# Mutating a nanobody against L-dopachrome isomerase

Target, L-dopachrome isomerase from Asteroidea: MPMLEINTNLKEEDIQPDFLVTTSKLFQEAIGKPMEYISVHLRPDQLMAFGGTNEPCAFVNVVSAGKISPEENIKYTKLITQIMGKLGVPPDRMYIIFHDIPRDNLGFKGSILSDLVAKK

Starting nanobody (VHH): QVQLVESGGGLVQAGGSLRLSCAASGFTEGMIRIRWYRQAPGKEREWVAAIIIRGGSTYYADSVKGRFTISRDNAKNTVYLQMNSLKPEDTAVYYCNVYTVFSDASQAEYWGQGTQVTVSA

The predicted pose of the binder on its target:
Amino acid sequence: MPMLEINTNLKEEDIQPDFLVTTSKLFQEAIGKPMEYISVHLRPDQLMAFGGTNEPCAFVNVVSAGKISPEENIKYTKLITQIMGKLGVPPDRMYIIFHDIPRDNLGFKGSILSDLVAKK
Amino acid sequence: QVQLVESGGGLVQAGGSLRLSCAASGFTEGMIRIRWYRQAPGKEREWVAAIIIRGGSTYYADSVKGRFTISRDNAKNTVYLQMNSLKPEDTAVYYCNVYTVFSDASQAEYWGQGTQVTVSA
């Protein structure tokens, strides 16, 4: 159940109108989950610094129940680096954090995910 | 061939103004971000200002906020740094820097040769 959260001090006007749709497609292809489970959240205009300056920067969270591993995270890092680079955030001005969460710690469709998976 | 040429430097008295230009040519991909850096003798290069090309948003180091303005000519690949209320501490070589990302996700940064700004007391 993948979520991509992008926090940046880039202003909303610097972000293309189709960013959320385009990014959802790219993230879905990388993580290999159906589009109906993909969630992308962009937080522009944030009060942020990196390396002691307010030059464009980002903080990115990737959250999933599964599909988080060193090999897979390399792929996600390359994708997110490309996406943010095209917006104007270079690789050395962002952190990406990968959160592998237990299925008991994710709610979806009114249940916890472990119960949803068990019913199949 | 990519080229960045800075101009507009010179000698000015404290409280004066200068306008730096950075003329960019030879880019096959669009420029994404343009920055000004400066380096004073015996000091490390420091970031001064940035502009994001797509939306035109500008960013400034605290030491120059309210005195310097970065801008771009929409009709040209030229970026300006308007420097007002200049101080002796602004004395440095000023460098233009361009950041771009190619379609294969590779990135590049390009630097100009620099232009000298000297602010006398």
């Amino acid at each position: 159940m993948p979520m991509l959260e992008i926090n940046t001090n880039l202003k909303e006007e610097d972000i293309q109108p189709d960013f959320l749709v385009t990014t959802s497609k790219l993230f879905q292809e990388a993580i290999g989950k159906p589009m109906e489970y993909i969630s992308v959240h962009l937080r522009p205009d944030q009060l942020m610094a990196f390396g002691g300056t307010n030059e464009p920067c980002a903080f990115v969270n990737v959250v999933s129940a599964g599909k988080i591993s060193p090999e897979e995270n390399i792929k996600y890092t390359k994708l997110i680096t490309q996406i943010m680079g095209k917006l104007g955030v270079p690789p050395d001005r962002m952190y990406i954090i990968f959160h592998d969460i237990p299925r008991d710690n994710l709610g979806f469709k009114g249940s916890i995910l472990s119960d949803l998976v068990a019913k199949k | 061939q990519v080229q960045l040429v800075e101009s507009g430097g010179g000698l000015v008295q404290a409280g004066g103004s200068l306008r730096l230009s950075c003329a960019a040519s030879g880019f096959t991909e669009g420029m994404i971000r343009i920055r000004w850096y400066r380096q004073a003798p015996g000091k490390e290069r420091e970031w001064v200002a940035a502009i994001i090309i797509r939306g035109g948003s500008t960013y400034y180091a605290d030491s120059v906020k309210g005195r310097f303005t970065i801008s771009r000519d929409n009709a040209k690949n030229t970026v300006y740094l308007q420097m007002n209320s200049l101080k002796p501490e602004d004395t440095a070589v000023y460098y233009c820097n361009v950041y771009t990302v190619f379609s294969d996700a590779s990135q590049a940064e390009y630097w100009g040769q620099g232009t000298q700004v000297t602010v006398s007391a």

The target site combines loop residues around Asn9 to Pro17 and Thr53 to Pro56 with a helix carrying Gln82, Gly85 and Lys86, followed by a loop through Gly88, Pro90 and Pro91. It offers acidic side chains at Asp14 and Glu55, alongside glycines and prolines.

Numbering is sequential along each chain rather than by an antibody scheme. All structures and binding effects here are predictions from modelled interfaces, not measurements. Each variant is built from and compared with the reference, the best design so far, which is initially the starting nanobody.

## Ile32→Leu and Tyr59→Phe

With Ile32→Leu in CDR1 and Tyr59→Phe in CDR2, predicted binding is reduced. In the reference, Ile32 only grazes the target's Gly85 to Gly88, while Tyr59 rests against target Pro56. Phenylalanine keeps the ring but lacks the hydroxyl, and leucine shifts a branch point. The variant has no reliable placement on the target, so the responsible mutation is unclear.

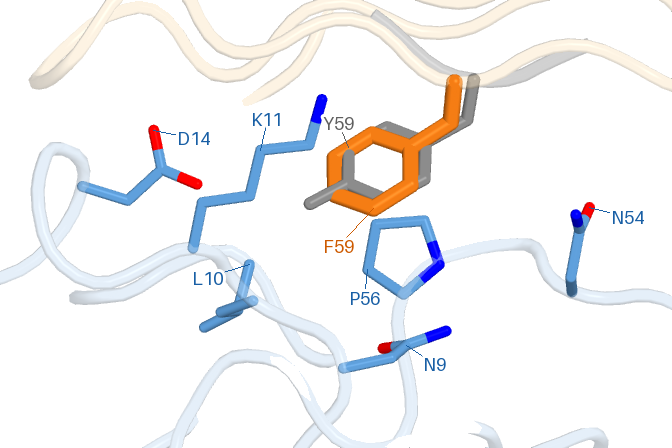
Tyr59→Phe near target Asn9, Asp14 and Pro56, with the old side chain gray, the new one orange and target residues blue. The close-ups each come from a single predicted structure, whose polar contacts are dashed; the description keeps to bonds found in a majority of the models.

## Ser57→Gly and Tyr59→Gly

Ser57→Gly and Tyr59→Gly, both in CDR2, greatly reduce predicted binding. Ser57 normally touches target Lys11 and hydrogen-bonds to Asp14, and Tyr59 covers Pro56. The new binding position is uncertain, but glycines cannot supply these side-chain contacts and may also loosen the loop.

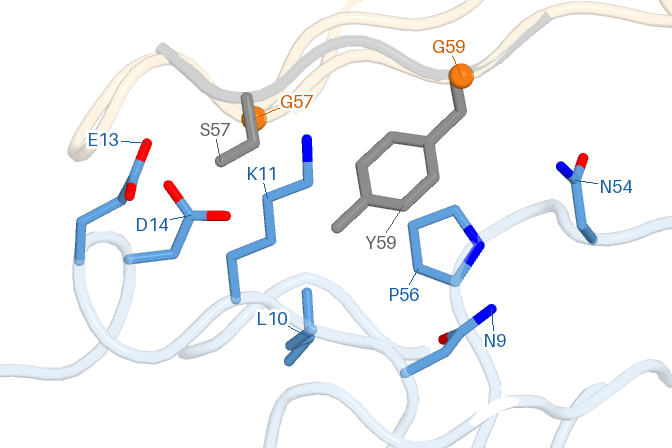
Ser57→Gly and Tyr59→Gly, overlaid on the reference pose, near target Lys11, Asp14 and Pro56.

## Arg33→Asn and Arg35→Ile

For the CDR1 pair Arg33→Asn and Arg35→Ile, predicted binding is greatly reduced. Arg33 hydrogen-bonds to the backbone of target Gly88 and touches Pro90, while Arg35 forms a salt bridge with Glu55. No dependable complex emerges. Leaving Glu55 without its positive partner is a plausible cause, though the mutations cannot be separated.

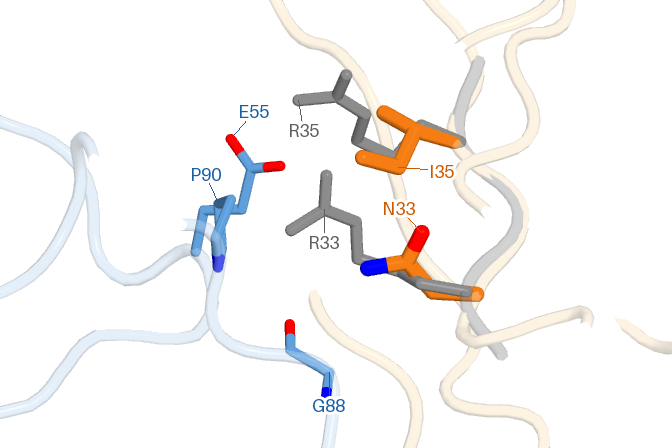
Arg33→Asn and Arg35→Ile, overlaid on the reference pose, near target Glu55, Gly88 and Pro90.

## Ile32→Pro and Tyr99→Phe

Combining Ile32→Pro in CDR1 with Tyr99→Phe in CDR3 improves predicted binding. Pro32 settles against target Lys86 and Gly88, which isoleucine only brushed. Phe99 keeps the tyrosine's contacts with target Gly85, Gly88 and Pro90 and adds Val89. Proline may steady its loop, and a nonpolar ring plausibly suits this surface, but neither is tested alone.

Elsewhere, binder Tyr59 gains a hydrogen bond to the backbone of target Asn9, Val101 touches target Gln82, and the Ser103 backbone bonds to that same glutamine. Binder Arg33 loses its bond to Gly88. This variant becomes the reference.

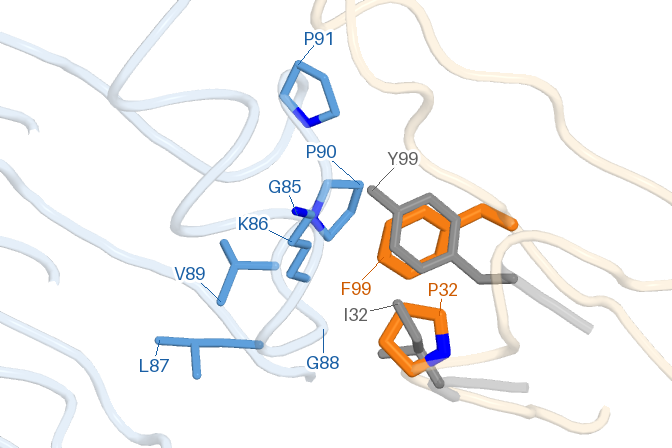
Ile32→Pro and Tyr99→Phe beside target residues Gly85 to Pro91.

## Arg54→Tyr

Arg54→Tyr in CDR2 reduces predicted binding. The tyrosine keeps arginine's contacts with target Asp14 and Gln16 and adds Ile15. Binder Arg33 regains its Gly88 bond, and Tyr59 bonds to target Asp14 and the Lys11 backbone. Against that, binder Ile52 leaves target Pro56, Phe99 leaves Gly85, and the Gly55 backbone loses its bond to Asp14.

These mixed changes do not clearly explain the result. A positive charge may simply suit the neighbourhood of Asp14 better than a neutral ring.

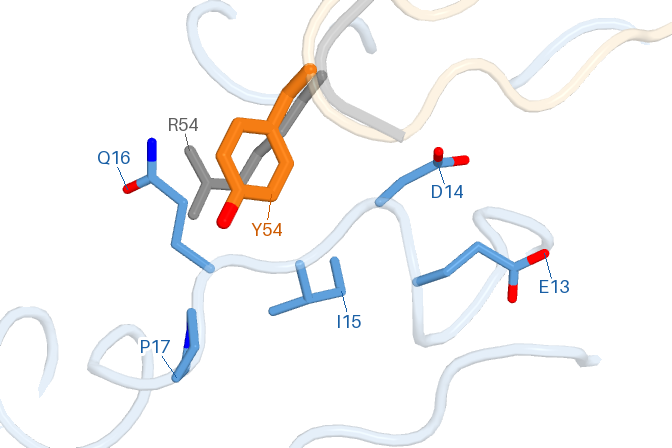
Arg54→Tyr beside target Asp14, Ile15 and Gln16.

## Arg54→Thr and Gly56→Lys

When CDR2 takes Arg54→Thr and Gly56→Lys, predicted binding is greatly reduced, and the complex cannot be placed with confidence. Threonine lacks the charge and reach of Arg54, which lies along target Asp14 and Gln16. The Gly56 backbone hydrogen-bonds to Asp14, possibly in a conformation that lysine adopts less readily.

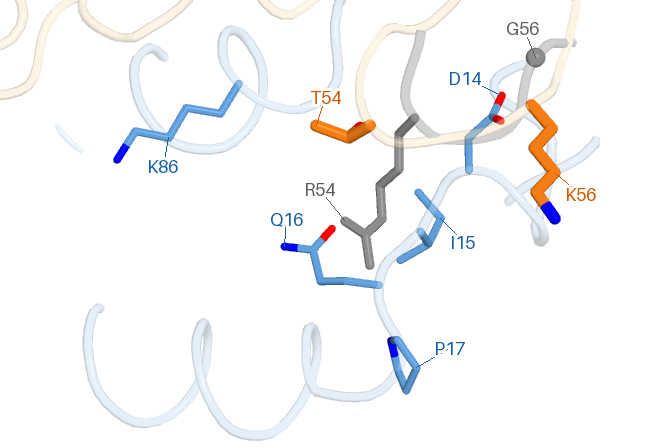
Arg54→Thr and Gly56→Lys near target Asp14, Gln16 and Lys86.

## Pro32→Gly and Ile52→Val

Pro32→Gly in CDR1 with Ile52→Val in CDR2 greatly reduces predicted binding. Pro32 meets target Lys86 and Gly88, while Ile52 spans Leu10, Asp14 and Pro56. Both replacements remove nonpolar surface, and glycine adds flexibility. Either could weaken the fit, but no trustworthy pose shows how.

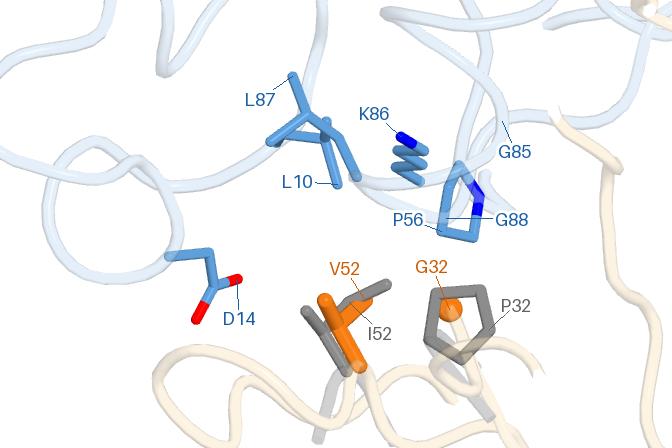
Pro32→Gly and Ile52→Val near target Leu10, Asp14, Pro56, Lys86 and Gly88.

## Tyr59→Thr and Val101→Thr

With Tyr59→Thr in CDR2 and Val101→Thr in CDR3, predicted binding is greatly reduced and the docking is uncertain. Threonine is probably too short to copy Tyr59, which covers target Pro56 and bonds to the Asn9 backbone. At 101 it keeps valine's shape but brings a hydroxyl to a nonpolar contact with target Gln82 and Gly85.

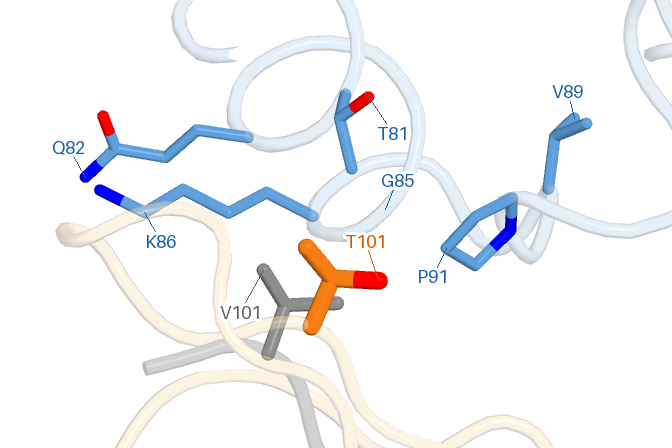
Val101→Thr, overlaid on the reference pose, near target Gln82, Gly85 and Lys86.

## Ser57→Asn and Val101→Lys

Ser57→Asn in CDR2 and Val101→Lys in CDR3 together greatly reduce predicted binding. No convincing pose results. Asparagine may not reproduce serine's compact hydrogen bond to target Asp14, and lysine puts a long, charged chain where valine meets the helix, close to target Lys86.

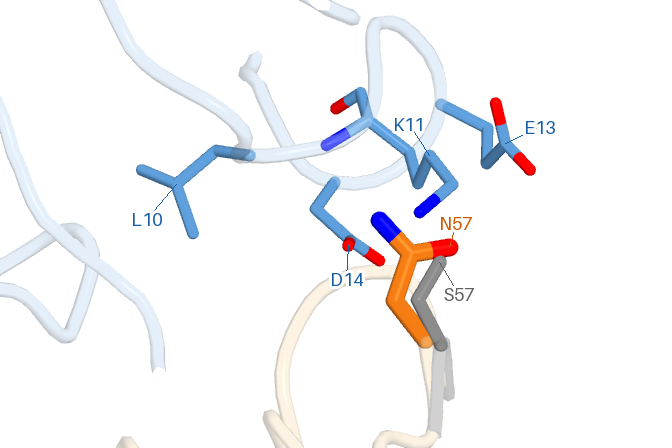
Ser57→Asn, overlaid on the reference pose, near target Lys11 and Asp14.

## Arg35→Lys and Phe99→His

For Arg35→Lys in CDR1 and Phe99→His in CDR3, predicted binding is greatly reduced, with no settled arrangement of the complex. Lysine keeps the charge but may miss the geometry of arginine's salt bridge to target Glu55. Histidine offers a smaller, more polar ring to target Gly85, Gly88, Val89 and Pro90. Either substitution could be responsible.

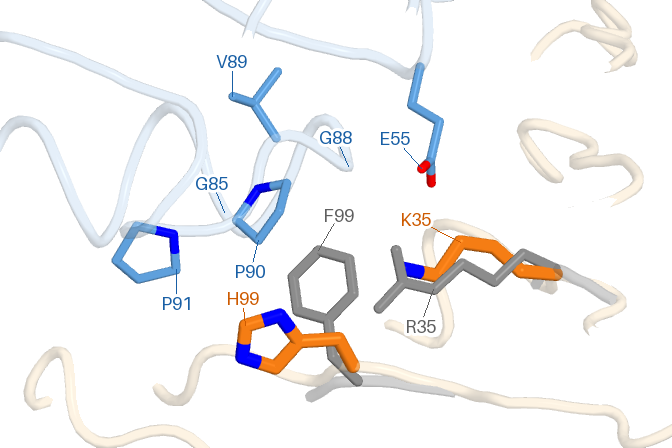
Arg35→Lys and Phe99→His near target Glu55, Gly85, Gly88 and Pro90.

## Arg33→Leu

Arg33→Leu in CDR1 greatly improves predicted binding. In the reference, Arg33 forms a salt bridge with target Glu55 and touches Pro90. Leucine gives up the bridge but nestles among Pro56, Gly88 and Pro90, which suggests that this spot prefers a hydrophobic side chain. Glu55 still pairs with binder Arg35 and gains a hydrogen bond from framework Tyr37.

Binder Ile52 also reaches target Gly88, and Phe99 trades Gly88 for Pro91. Pro32 loses touch with target Lys86, as does Val101 with Gln82. This variant becomes the reference.

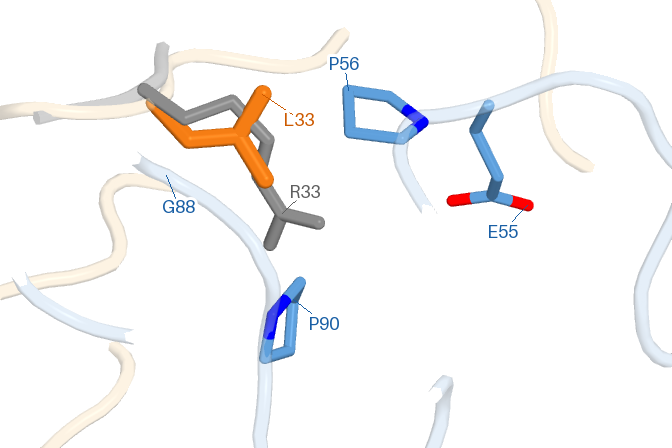
Arg33→Leu among target Glu55, Pro56, Gly88 and Pro90.

## Arg35→Ser and Tyr59→Trp

Pairing Arg35→Ser in CDR1 with Tyr59→Trp in CDR2 greatly reduces predicted binding. Serine cannot form the salt bridge with target Glu55. Tryptophan is bulkier than tyrosine and lacks its hydroxyl, so it may fit poorly by target Asn9 and Pro56. The pose is too uncertain to check either idea.

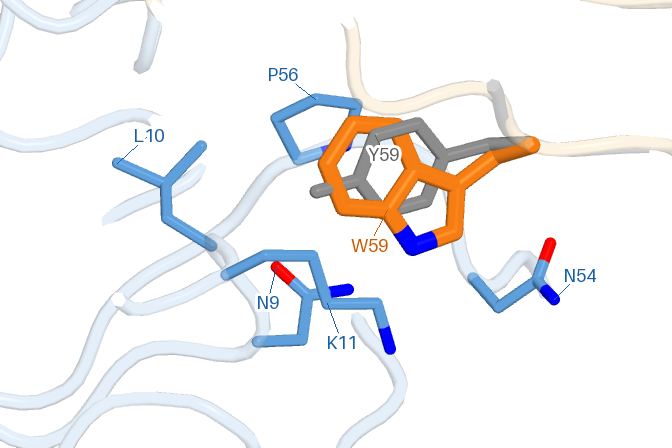
Tyr59→Trp, overlaid on the reference pose, near target Asn9 and Pro56.

## Gly55→Asp and Ser103→Thr

With Gly55→Asp in CDR2 and Ser103→Thr in CDR3, predicted binding is greatly reduced and no reliable interface forms. The Gly55 backbone hydrogen-bonds to target Asp14, so aspartate could bring charge repulsion or strain the turn. Ser103 only skims target Gln82, making it the less likely cause, although it is not excluded.

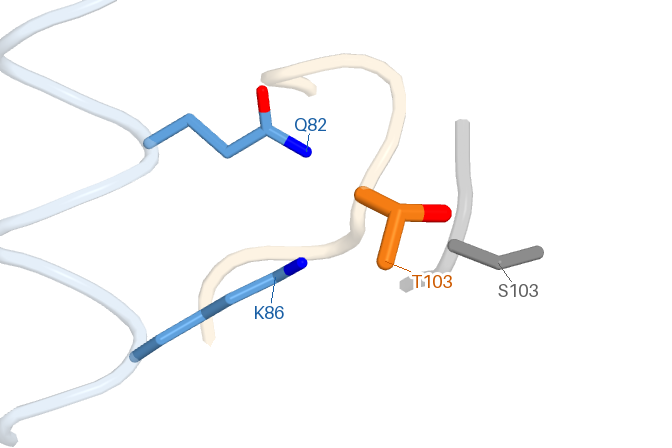
Ser103→Thr, overlaid on the reference pose, near target Gln82 and Lys86.

## Ala105→Gly and Gln107→Asn

The CDR3 mutations Ala105→Gly and Gln107→Asn improve predicted binding. Gly105 only brushes target Gln82, which alanine rested against, and Asn107 keeps glutamine's contact with Pro91. The binder's Gly55 backbone also loses its bond to target Asp14. The contacts do not explain the gain, though smaller residues might let CDR3 sit more comfortably. This variant becomes the reference.

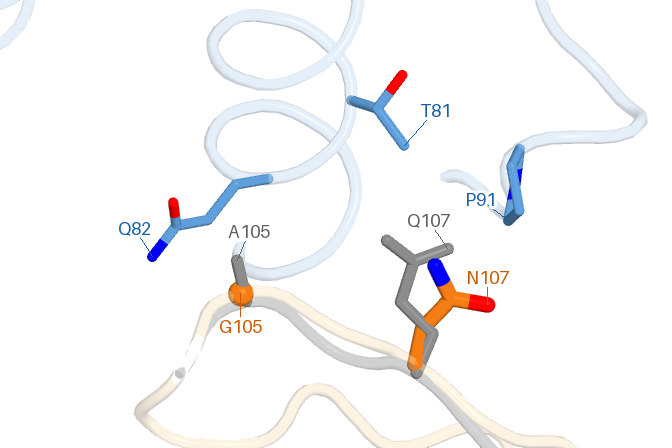
Ala105→Gly and Gln107→Asn near target Thr81, Gln82 and Pro91.

## Pro32→Phe and Phe99→Tyr

Pro32→Phe in CDR1 together with Phe99→Tyr in CDR3 reduces predicted binding. Phe32 touches target Lys86 instead of Gly88, while Tyr99 keeps phenylalanine's contacts with Gly85, Pro90 and Pro91. Losing proline's rigidity or adding a hydroxyl near nonpolar surface could each be costly, but the contacts do not decide between them.

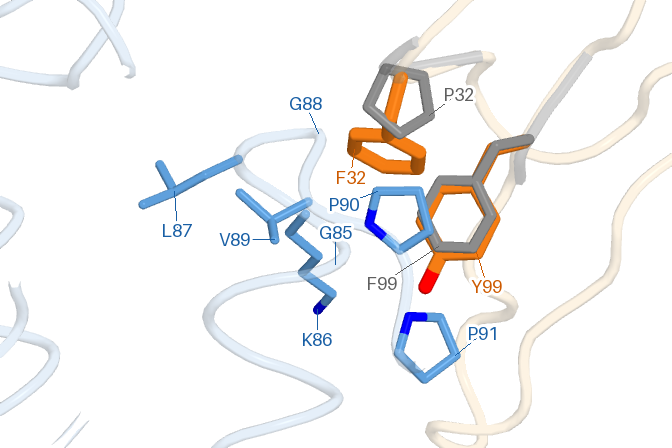
Pro32→Phe and Phe99→Tyr beside target residues Gly85 to Pro91.

## The resulting design

The best design carries Ile32→Pro, Arg33→Leu, Tyr99→Phe, Ala105→Gly and Gln107→Asn. Its predicted binding is greatly improved over the start, and its interface is modelled with confidence.

Final nanobody: QVQLVESGGGLVQAGGSLRLSCAASGFTEGMPLIRWYRQAPGKEREWVAAIIIRGGSTYYADSVKGRFTISRDNAKNTVYLQMNSLKPEDTAVYYCNVFTVFSDGSNAEYWGQGTQVTVSA

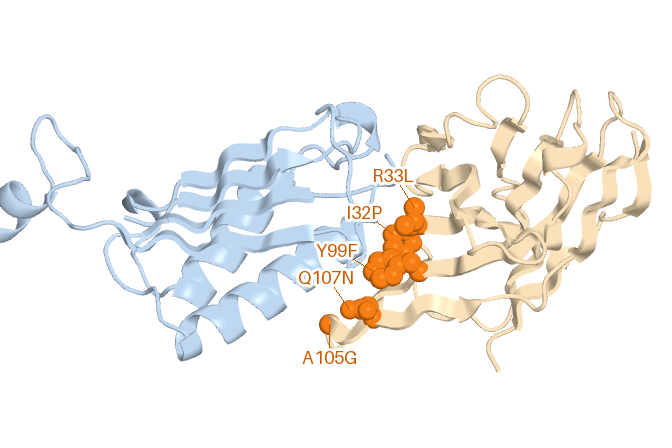
The final complex, with the target pale blue, the binder pale orange and side chains that differ from the start as orange spheres.

## What the predictions favor

The predictions favor nonpolar side chains against target Pro56 and the stretch from Gly85 to Pro91. Binder Leu33 has the clearest support, since it was introduced alone. Pro32, Ile52, Phe99 and Val101 complete this surface. The smaller Gly105 and Asn107 are favored as a pair.

Polar partners appear to belong around that patch. Target Glu55 takes a salt bridge from binder Arg35 and a hydrogen bond from Tyr37, with framework Trp47 alongside. Target Asp14 hydrogen-bonds to binder Ser57 and, through its backbone, to Arg54. Binder Tyr59 supplies both a ring for target Pro56 and a hydrogen bond to the Asn9 backbone. Like charges remain close between binder Arg35 and target Arg93, and between binder Glu109 and target Asp92, at an unknown cost.

The predictions argue against replacing binder Arg35, Arg54, Ser57 or Tyr59, shrinking Ile52, charging the glycines at 55 and 56, or making 99 and 101 more polar. Apart from Arg54, these cautions rest entirely on paired mutations, mostly without a reliable pose, so they are provisional for any individual residue.